Target, a DUF5615 domain-containing protein from a Sphingobacteriaceae bacterium: MKFLVDAQLTDLICEVLHKRNHDAIHVKQLPEGDATPDKTIIEVANAENRIVVTKDSDFYYSHIAKGKPNKLLLITTGNIKNNQLLSLLRAYIKFIEVLFRDHNFIELNANGIATRESLI

Starting design, a 79-residue minibinder: DEDEKIKEQLIKMLANMIDSYEKGFKLKKILNREELGNFKDTDKLAEEFVSVLRKARKAADGDREKLIESLKKLKKELQ

Backbone model:
């Protein structure tokens, strides 16, 4: 699968995803880097068929309302250390992989993974 | 034992997925952290879950209603 990791998240997430043989890029790798507007993040992700990985609920509201981005992994773990986030991601990554084949939205929170059908 | 726990958890996860598909717009928890923490071999749980979903998708041939029907059948076979 292909991923685009938002600026607010550690780019170490890409290493976890690469270890699982996924194509993952961080927003800082884009021409505008961490200043890349949300609209551009969505355009790149949809054009390249990438799952957007973010903490920002604005992406969730746009996904629900407009179907943009087409696929979203929302991180709602709050203020946890990067090592704790990476550990949580490693614990759930295989389940996330298989769920994204049938779902367009997955939430990873401190209590586990959840999903829903897309409105669009 | 661990194999029986995996079977029981897999039945629960399939029930949650079926419920998610039938209820559509509500967020449905699939596997919580406490449940995952009960297993020594979480890789085996994941591989069994992957296996069941691959079988269901193959049987469904891209049809959502057939996917739900196949998940229900596979869940029943585990019981």
């Amino acid at each position: 699968m292909k991923f685009l990791v938002d600026a607010q998240l550690t780019d170490l997430i890409c290493e976890v995803l690469h270890k699982r043989n996924h194509d993952a890029i961080h927003v800082k790798q884009l021409p505008e880097g961490d200043a890349t507007p949300d609209k551009t993040i969505i355009e790149v992700a949809n054009a390249e068929n990438r799952i957007v990985v973010t903490k920002d609920s604005d992406f969730y509201y746009s996904h629900i309302a407009k179907g943009k981005p087409n696929k979203l992994l929302l991180i709602t773990t709050g203020n946890i250390k990067n090592n704790q986030l990476l550990s949580l991601l490693r614990a759930y990554i295989k389940f996330i992989e298989v769920l994204f084949r049938d779902h367009n939205f997955i939430e990873l929170n401190a209590n586990g993974i959840a999903t829903r059908e897309s409105l669009i | 034992d661990e194999d029986e726990k995996i079977k029981e958890q897999l039945i629960k996860m399939l029930a949650n997925m079926i419920d998610s598909y039938e209820k559509g717009f509500k967020l449905k928890k699939i596997l919580n952290r406490e449940e995952l923490g009960n297993f020594k071999d979480t890789d085996k749980l994941a591989e069994e879950f992957v296996s069941v979903l691959r079988k269901a998708r193959k049987a469904a041939d891209g049809d959502r209603e057939k996917l739900i029907e196949s998940l229900k059948k596979l869940k029943k076979e585990l019981q």

The site combines a target helix carrying Y92, K94, F95, V98, L99, R101 and D102 with a strand and loop running through I113, T115 and E117. The binder meets it with side chains from its helices and with the loop between helices 1 and 2. Below, residues numbered above 79 are the target's, and all others are the binder's except target R20.

The structures are computed models, and the outcomes likewise come from prediction, not from measured affinity. Each mutant is made from the incumbent, the best design so far, and replaces it only by ranking higher.

## Mutant 1: F49→W + L67→F

F49→W + L67→F ranks about level with the starting design. On helix 3, F49 lies against F95, V98 and L99, whereas the larger tryptophan only grazes L99. On helix 4, L67 hardly reaches D102, but phenylalanine meets E117 and I120. Packing lost in one place may be repaid in the other.

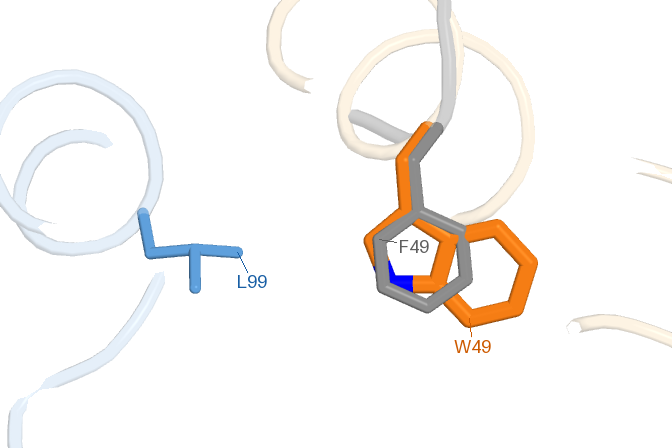
F49→W near target L99, with the old binder laid onto the new pose; in the close-ups the old side chain is gray, the new one orange and target residues blue. In every panel, a dashed line is a polar contact in that particular model; the text goes by what most predictions agree on, which may be fewer bonds.

## Mutant 2: L36→V

L36→V leaves the ranking essentially unchanged. Leucine on helix 2 covers A91, Y92 and F95; the shorter valine keeps the first two and gives up F95. A smaller hydrocarbon seems adequate here, perhaps because several other binder residues also cover F95.

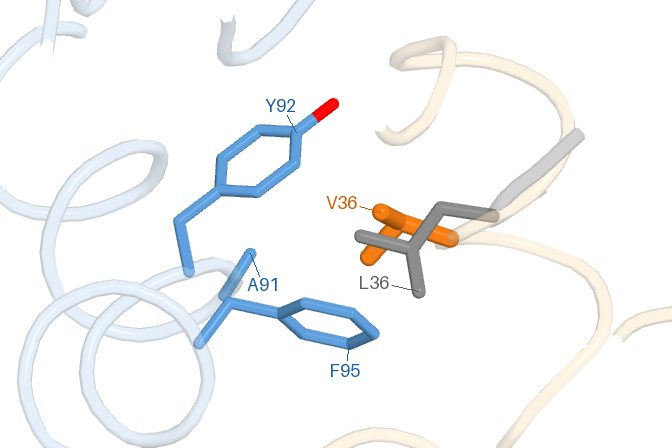
L36→V beside target A91, Y92 and F95.

## Mutant 3: L36→K

With L36→K, the design is predicted to bind far worse, and no reliable complex emerges. Lysine brings a charge to the position that faces nonpolar A91, Y92 and F95. Since valine is tolerated, the likely cost is burying that charge without a partner.

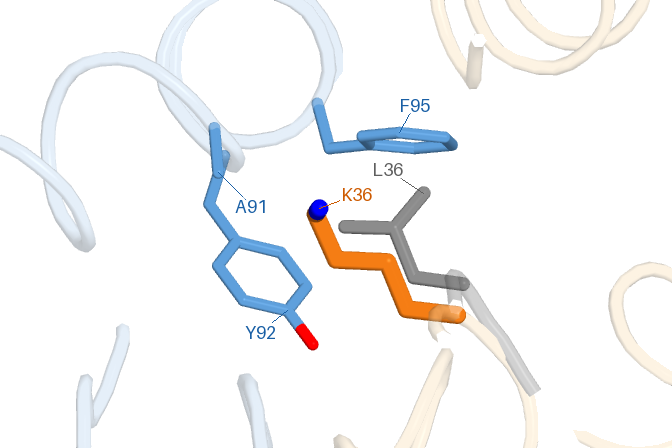
L36→K with target A91, Y92 and F95.

## Mutant 4: Y21→S + L27→I

Y21→S + L27→I makes little difference to the ranking. Serine on helix 1 abandons tyrosine's packing against H103 and E117. In the loop, isoleucine retains R116 but loses leucine's contacts with F105, A114 and T115. New polar contacts elsewhere, including an R54 salt bridge to D102, may compensate.

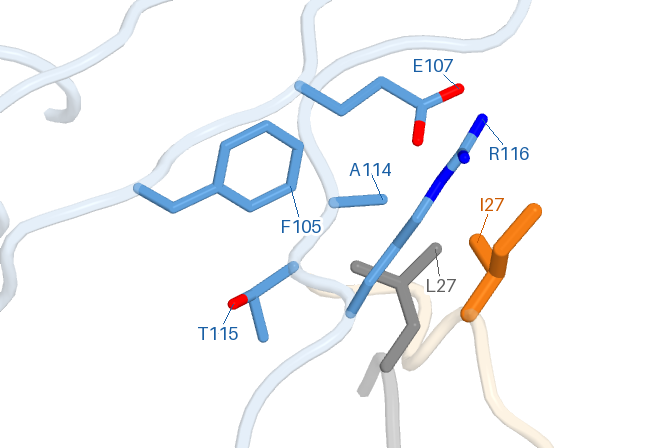
L27→I near target F105, A114, T115 and R116.

## Mutant 5: R57→E + R64→K

The mutant R57→E + R64→K ranks far lower, and its placement on the target is uncertain. In the incumbent, R57 on helix 3 pairs with D102 and hydrogen-bonds to the V98 backbone, while R64 on helix 4 pairs with E117. Lysine preserves a positive charge, but glutamate would confront D102 with another acid. That reversal is the likelier cause, though the edits are not tested apart.

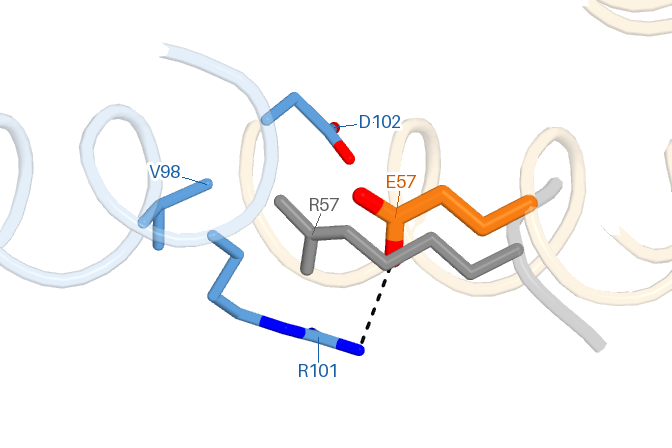
R57→E with target V98, R101 and D102.

## Mutant 6: R33→P + R57→K

R33→P + R57→K is predicted to bind about as well as the incumbent. Proline on helix 2 packs against L88, Y92 and N111, but it has no amide hydrogen, and R33's backbone hydrogen bonds to Y92 and N111 disappear. K57 turns from D102 to L119. The D102 salt bridge is thus dispensable here, suggesting that its loss alone does not explain mutant 5.

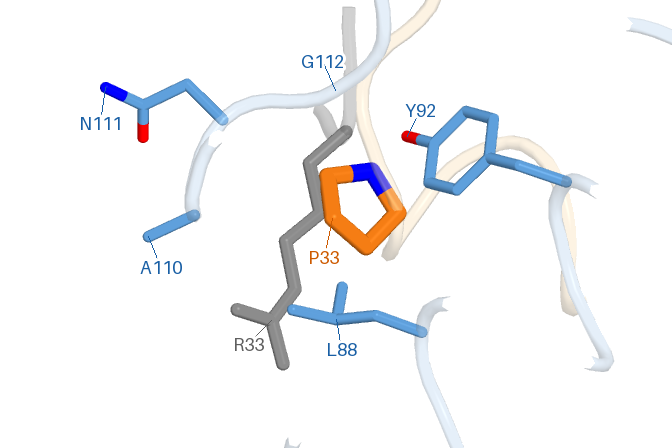
R33→P near target L88, Y92 and N111.

## Mutant 7: M13→R + F25→M

Predicted binding is far worse for M13→R + F25→M, which finds no dependable pose. M13 on helix 1 normally rests on F95, where a charged arginine would be hard to accommodate. Loop residue F25 touches L119 and bonds to R116 through its backbone, as methionine could too. Chemistry points toward position 13, without isolating it.

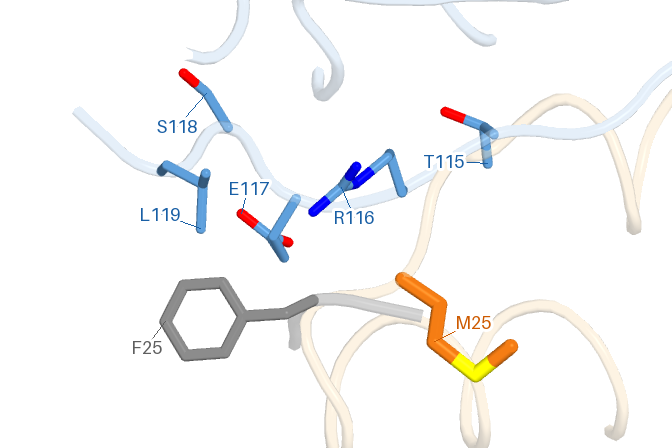
F25→M near target R116, E117 and L119, with the mutant laid onto the earlier design's pose.

## Mutant 8: M17→F + R54→D

M17→F + R54→D ranks higher and becomes the incumbent. On helix 1, phenylalanine extends methionine's contact with L99 to D102 and H103, and nearby S20 and Y21 gain hydrogen bonds to the target. On helix 3, aspartate only brushes R101 but removes a positive charge that sat close to it. Broader packing, less repulsion or both could account for the gain.

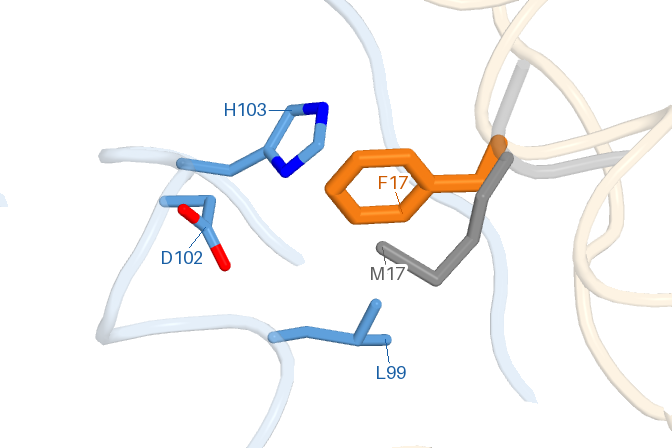
M17→F against target L99, D102 and H103.

## Mutant 9: Y21→L + L45→F

Y21→L + L45→F ranks far below the new incumbent and yields no trustworthy complex. Leucine cannot make Y21's hydrogen bond to the D102 backbone, and phenylalanine adds bulk where L45, on helix 3, meets F95. Because serine was tolerated at 21 earlier, crowding at 45 is plausible, but either edit could contribute.

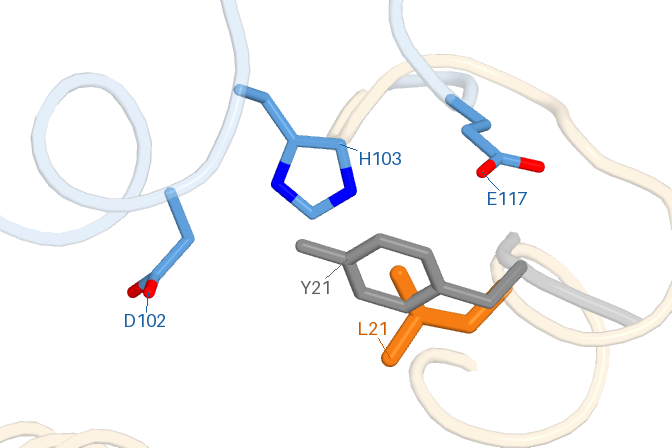
Y21→L near target D102, H103 and E117, with the mutant laid onto the earlier design's pose.

## Mutant 10: N32→T

N32→T is predicted to bind better and is carried forward. Both residues make the same backbone hydrogen bond to Y92, so the contacts do not explain the improvement. Threonine may help set the shape of the loop just before helix 2.

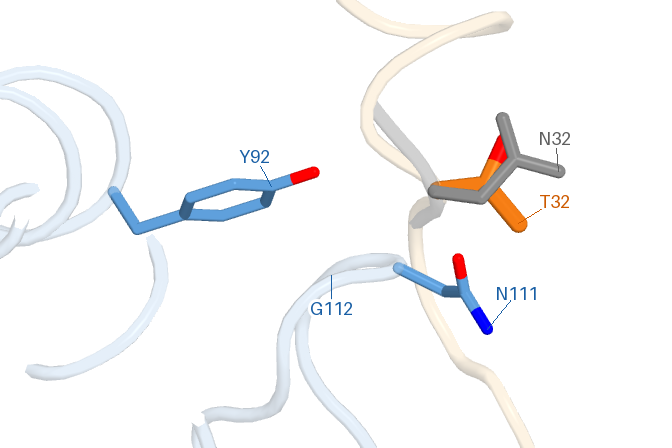
N32→T near target Y92, N111 and G112.

## Mutant 11: L31→F + L36→F

For L31→F + L36→F, the ranking is far lower and the binding arrangement is unresolved. Both leucines pack against Y92 and F95, and L31 also makes backbone hydrogen bonds to Y92 and I113. Two rigid rings may overfill this shared space even though they keep it hydrophobic.

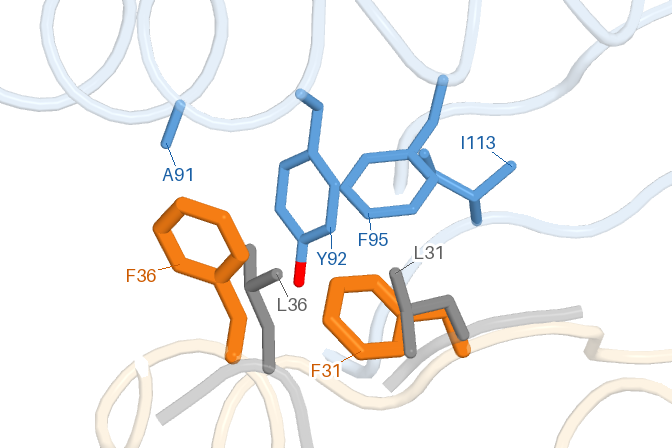
L31→F + L36→F with target A91, Y92, F95 and I113.

## Mutant 12: L67→D

L67→D ranks lower. Leucine at this helix 4 position scarcely touches D102, but aspartate places a negative charge beside it. Y21 also loses its hydrogen bond to the D102 backbone and its packing on H103. Repulsion is a reasonable explanation, given that uncharged phenylalanine was accepted here in mutant 1.

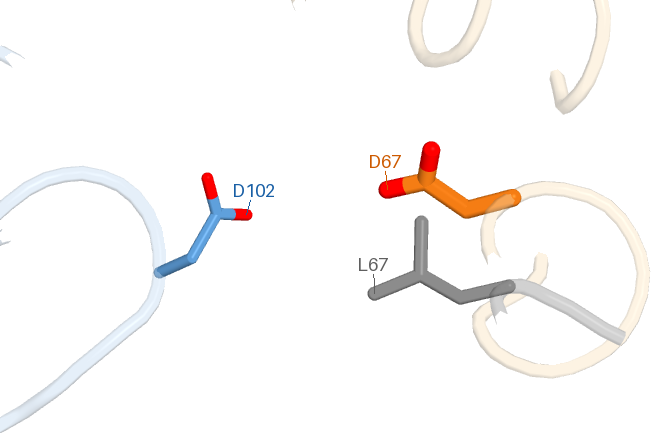
L67→D beside target D102.

## Mutant 13: S20→M + V50→G

S20→M + V50→G is predicted to bind far better and takes over as incumbent. On helix 1, methionine trades serine's hydrogen bonds to H103 and the E117 backbone for packing along T115, R116 and E117. On helix 3, glycine gives up most of valine's contact with V98. Meanwhile F17 reaches T115, and Y21 hydrogen-bonds to H103. The long methionine may seat helix 1 against the target loop, and glycine may allow a closer approach; their shares cannot be separated.

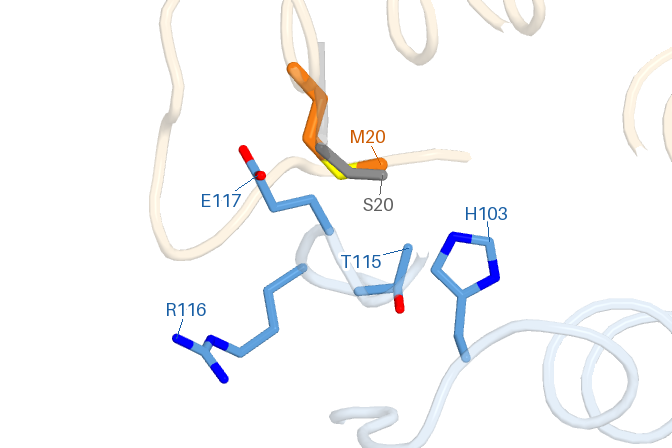
S20→M among target H103, T115, R116 and E117.

## Mutant 14: L31→G + D43→E

The pair L31→G + D43→E ranks far lower. Glycine keeps the backbone bond to I113 but loses the one to Y92, along with all of leucine's packing on Y92 and F95. On helix 3, glutamate still touches K94, while the salt bridge moves from K94 to target R20. Since that edit conserves charge, a cavity and a looser loop at 31 seem the likelier problem.

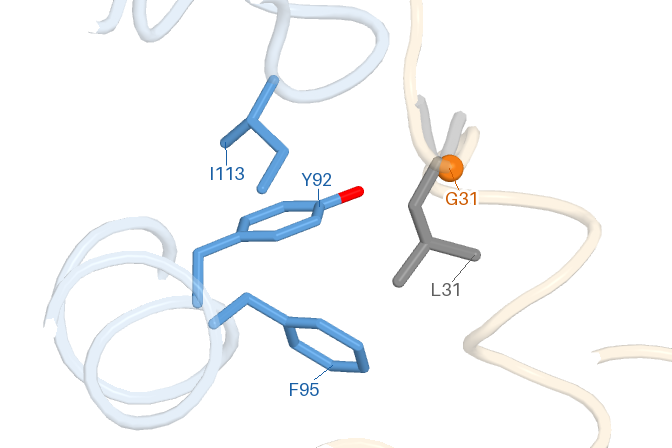
L31→G near target Y92, F95 and I113.

## Mutant 15: L27→F

L27→F ranks about even with the incumbent. The ring keeps this loop position against F105 and A114 and exchanges T115 for E107, while F17 also loses T115. With isoleucine tolerated earlier, the position appears to accept varied hydrophobic shapes.

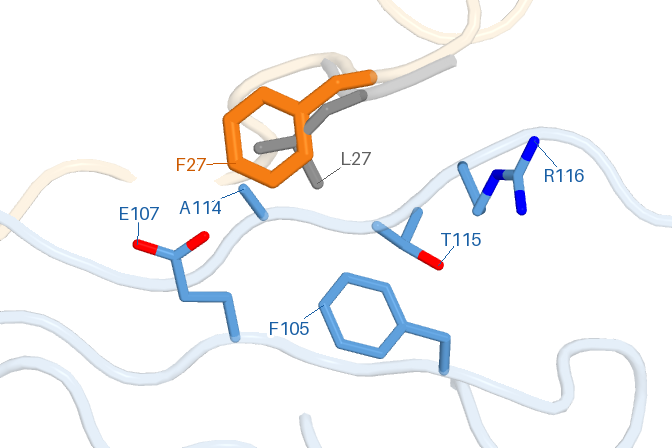
L27→F near target F105, E107, A114 and T115.

## Mutant 16: F25→Y

Predicted binding hardly changes with F25→Y. In the incumbent this loop residue only skims E117, and tyrosine does the same. Its added hydroxyl finds no target partner, which fits the neutral result.

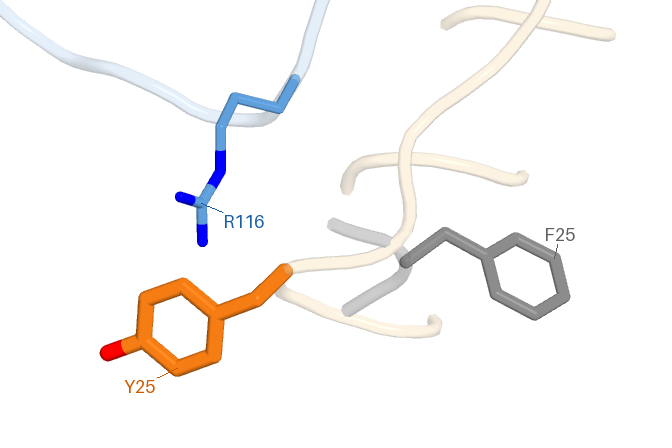
F25→Y near target R116, with the old binder laid onto the new pose.

## Mutant 17: Y21→N + L45→I

Y21→N + L45→I ranks neither clearly higher nor lower. Asparagine loses tyrosine's contacts with H103 and E117 and just reaches S118, while isoleucine maintains packing on F95. F17 loses several contacts as I30 gains F95, I113 and A114, a possible offset. Again, tyrosine at 21 looks replaceable.

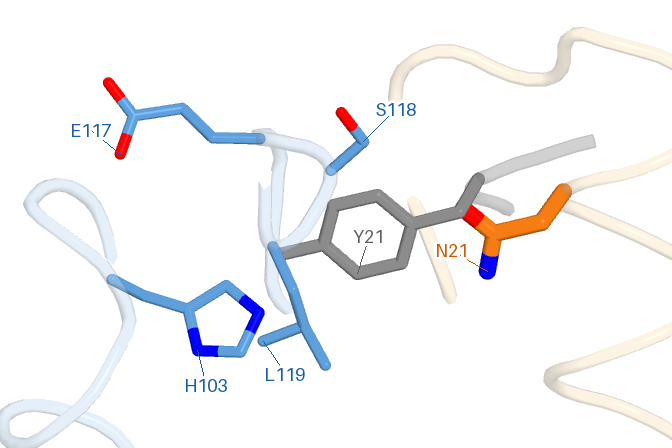
Y21→N near target H103, E117 and S118.

## Mutant 18: L45→R + R64→Y

L45→R + R64→Y is predicted to bind far worse, and in a different pose. Arginine at 45 hydrogen-bonds to S87 instead of packing on F95. Tyrosine at 64 has no lasting target contact, forfeiting the E117 salt bridge. Mutant 2 lost that bridge without penalty, so suspicion falls mainly on introducing a charge beside F95.

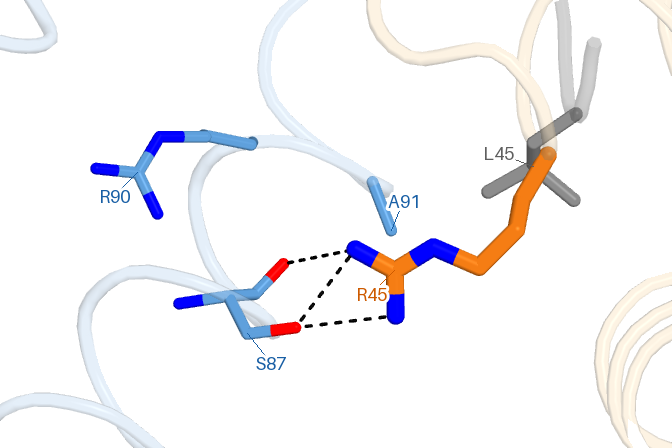
L45→R near target S87, R90 and A91, with the old binder laid onto the new pose.

## Mutant 19: L31→I

L31→I ranks higher and is kept. Isoleucine preserves the backbone bond to Y92 and packing on F95, but gives up packing on Y92 and the backbone bond to I113. Along the loop, K26 gains a salt bridge to E107, and L27 gains a backbone bond to T115 while leaving F105 and A114. Isoleucine's branching next to the backbone may favor this rearranged loop.

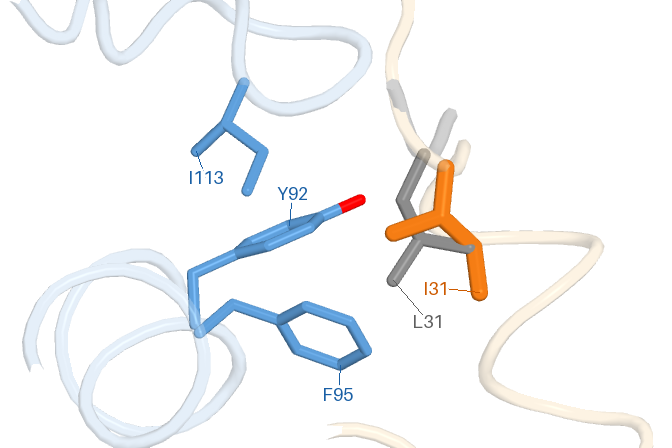
L31→I beside target Y92, F95 and I113.

## The resulting design

Mutant 19 is the best overall. It carries M17→F + S20→M + L31→I + N32→T + V50→G + R54→D, ranks far higher than the start and has a confidently predicted interface.

Final sequence: DEDEKIKEQLIKMLANFIDMYEKGFKLKKIITREELGNFKDTDKLAEEFGSVLDKARKAADGDREKLIESLKKLKKELQ

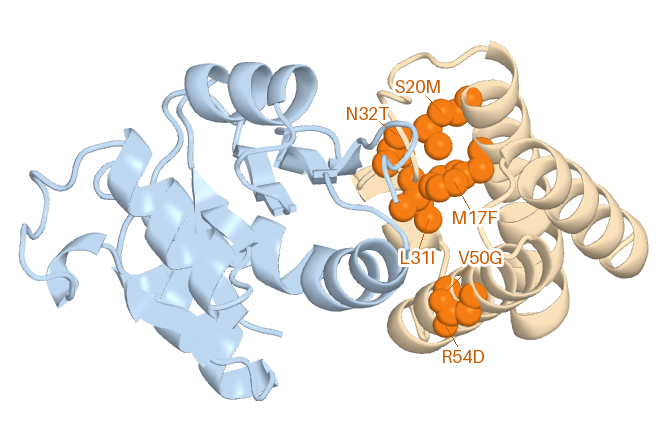
The whole final complex, with the target pale blue, the binder pale orange and side chains that differ from the start as orange spheres.

## What this target wants

The predictions favor a nonpolar cover for target Y92 and F95, supplied by M13, I31, L36, L45 and A46. Medium aliphatic side chains suit it: isoleucine is preferred to leucine at 31, valine serves at 36, and isoleucine at 45. Mutants with charges at 13, 36 or 45, rings at 31, 36 or 45, or glycine at 31 all rank far lower, although only lysine at 36 is tested alone.

Beside this patch, the models favor F17 across L99, H103 and T115, and M20 along T115 and R116, each introduced with a partner edit (aspartate at 54 and glycine at 50). The binder loop holds the target through backbone hydrogen bonds, L27 to T115, I30 to I113 and R33 to N111, with threonine preferred to asparagine at 32. Positions 21, 25 and 27 allow some variety.

At the rim, the predictions favor complementary charges: D43 near target R20, E47 and D54 near K94 or R101, and K26, R57 and R64 facing E107, D102 and E117. Individual salt bridges can be lost at little predicted cost, but an acid close to D102, at 67 and probably at 57, is best avoided.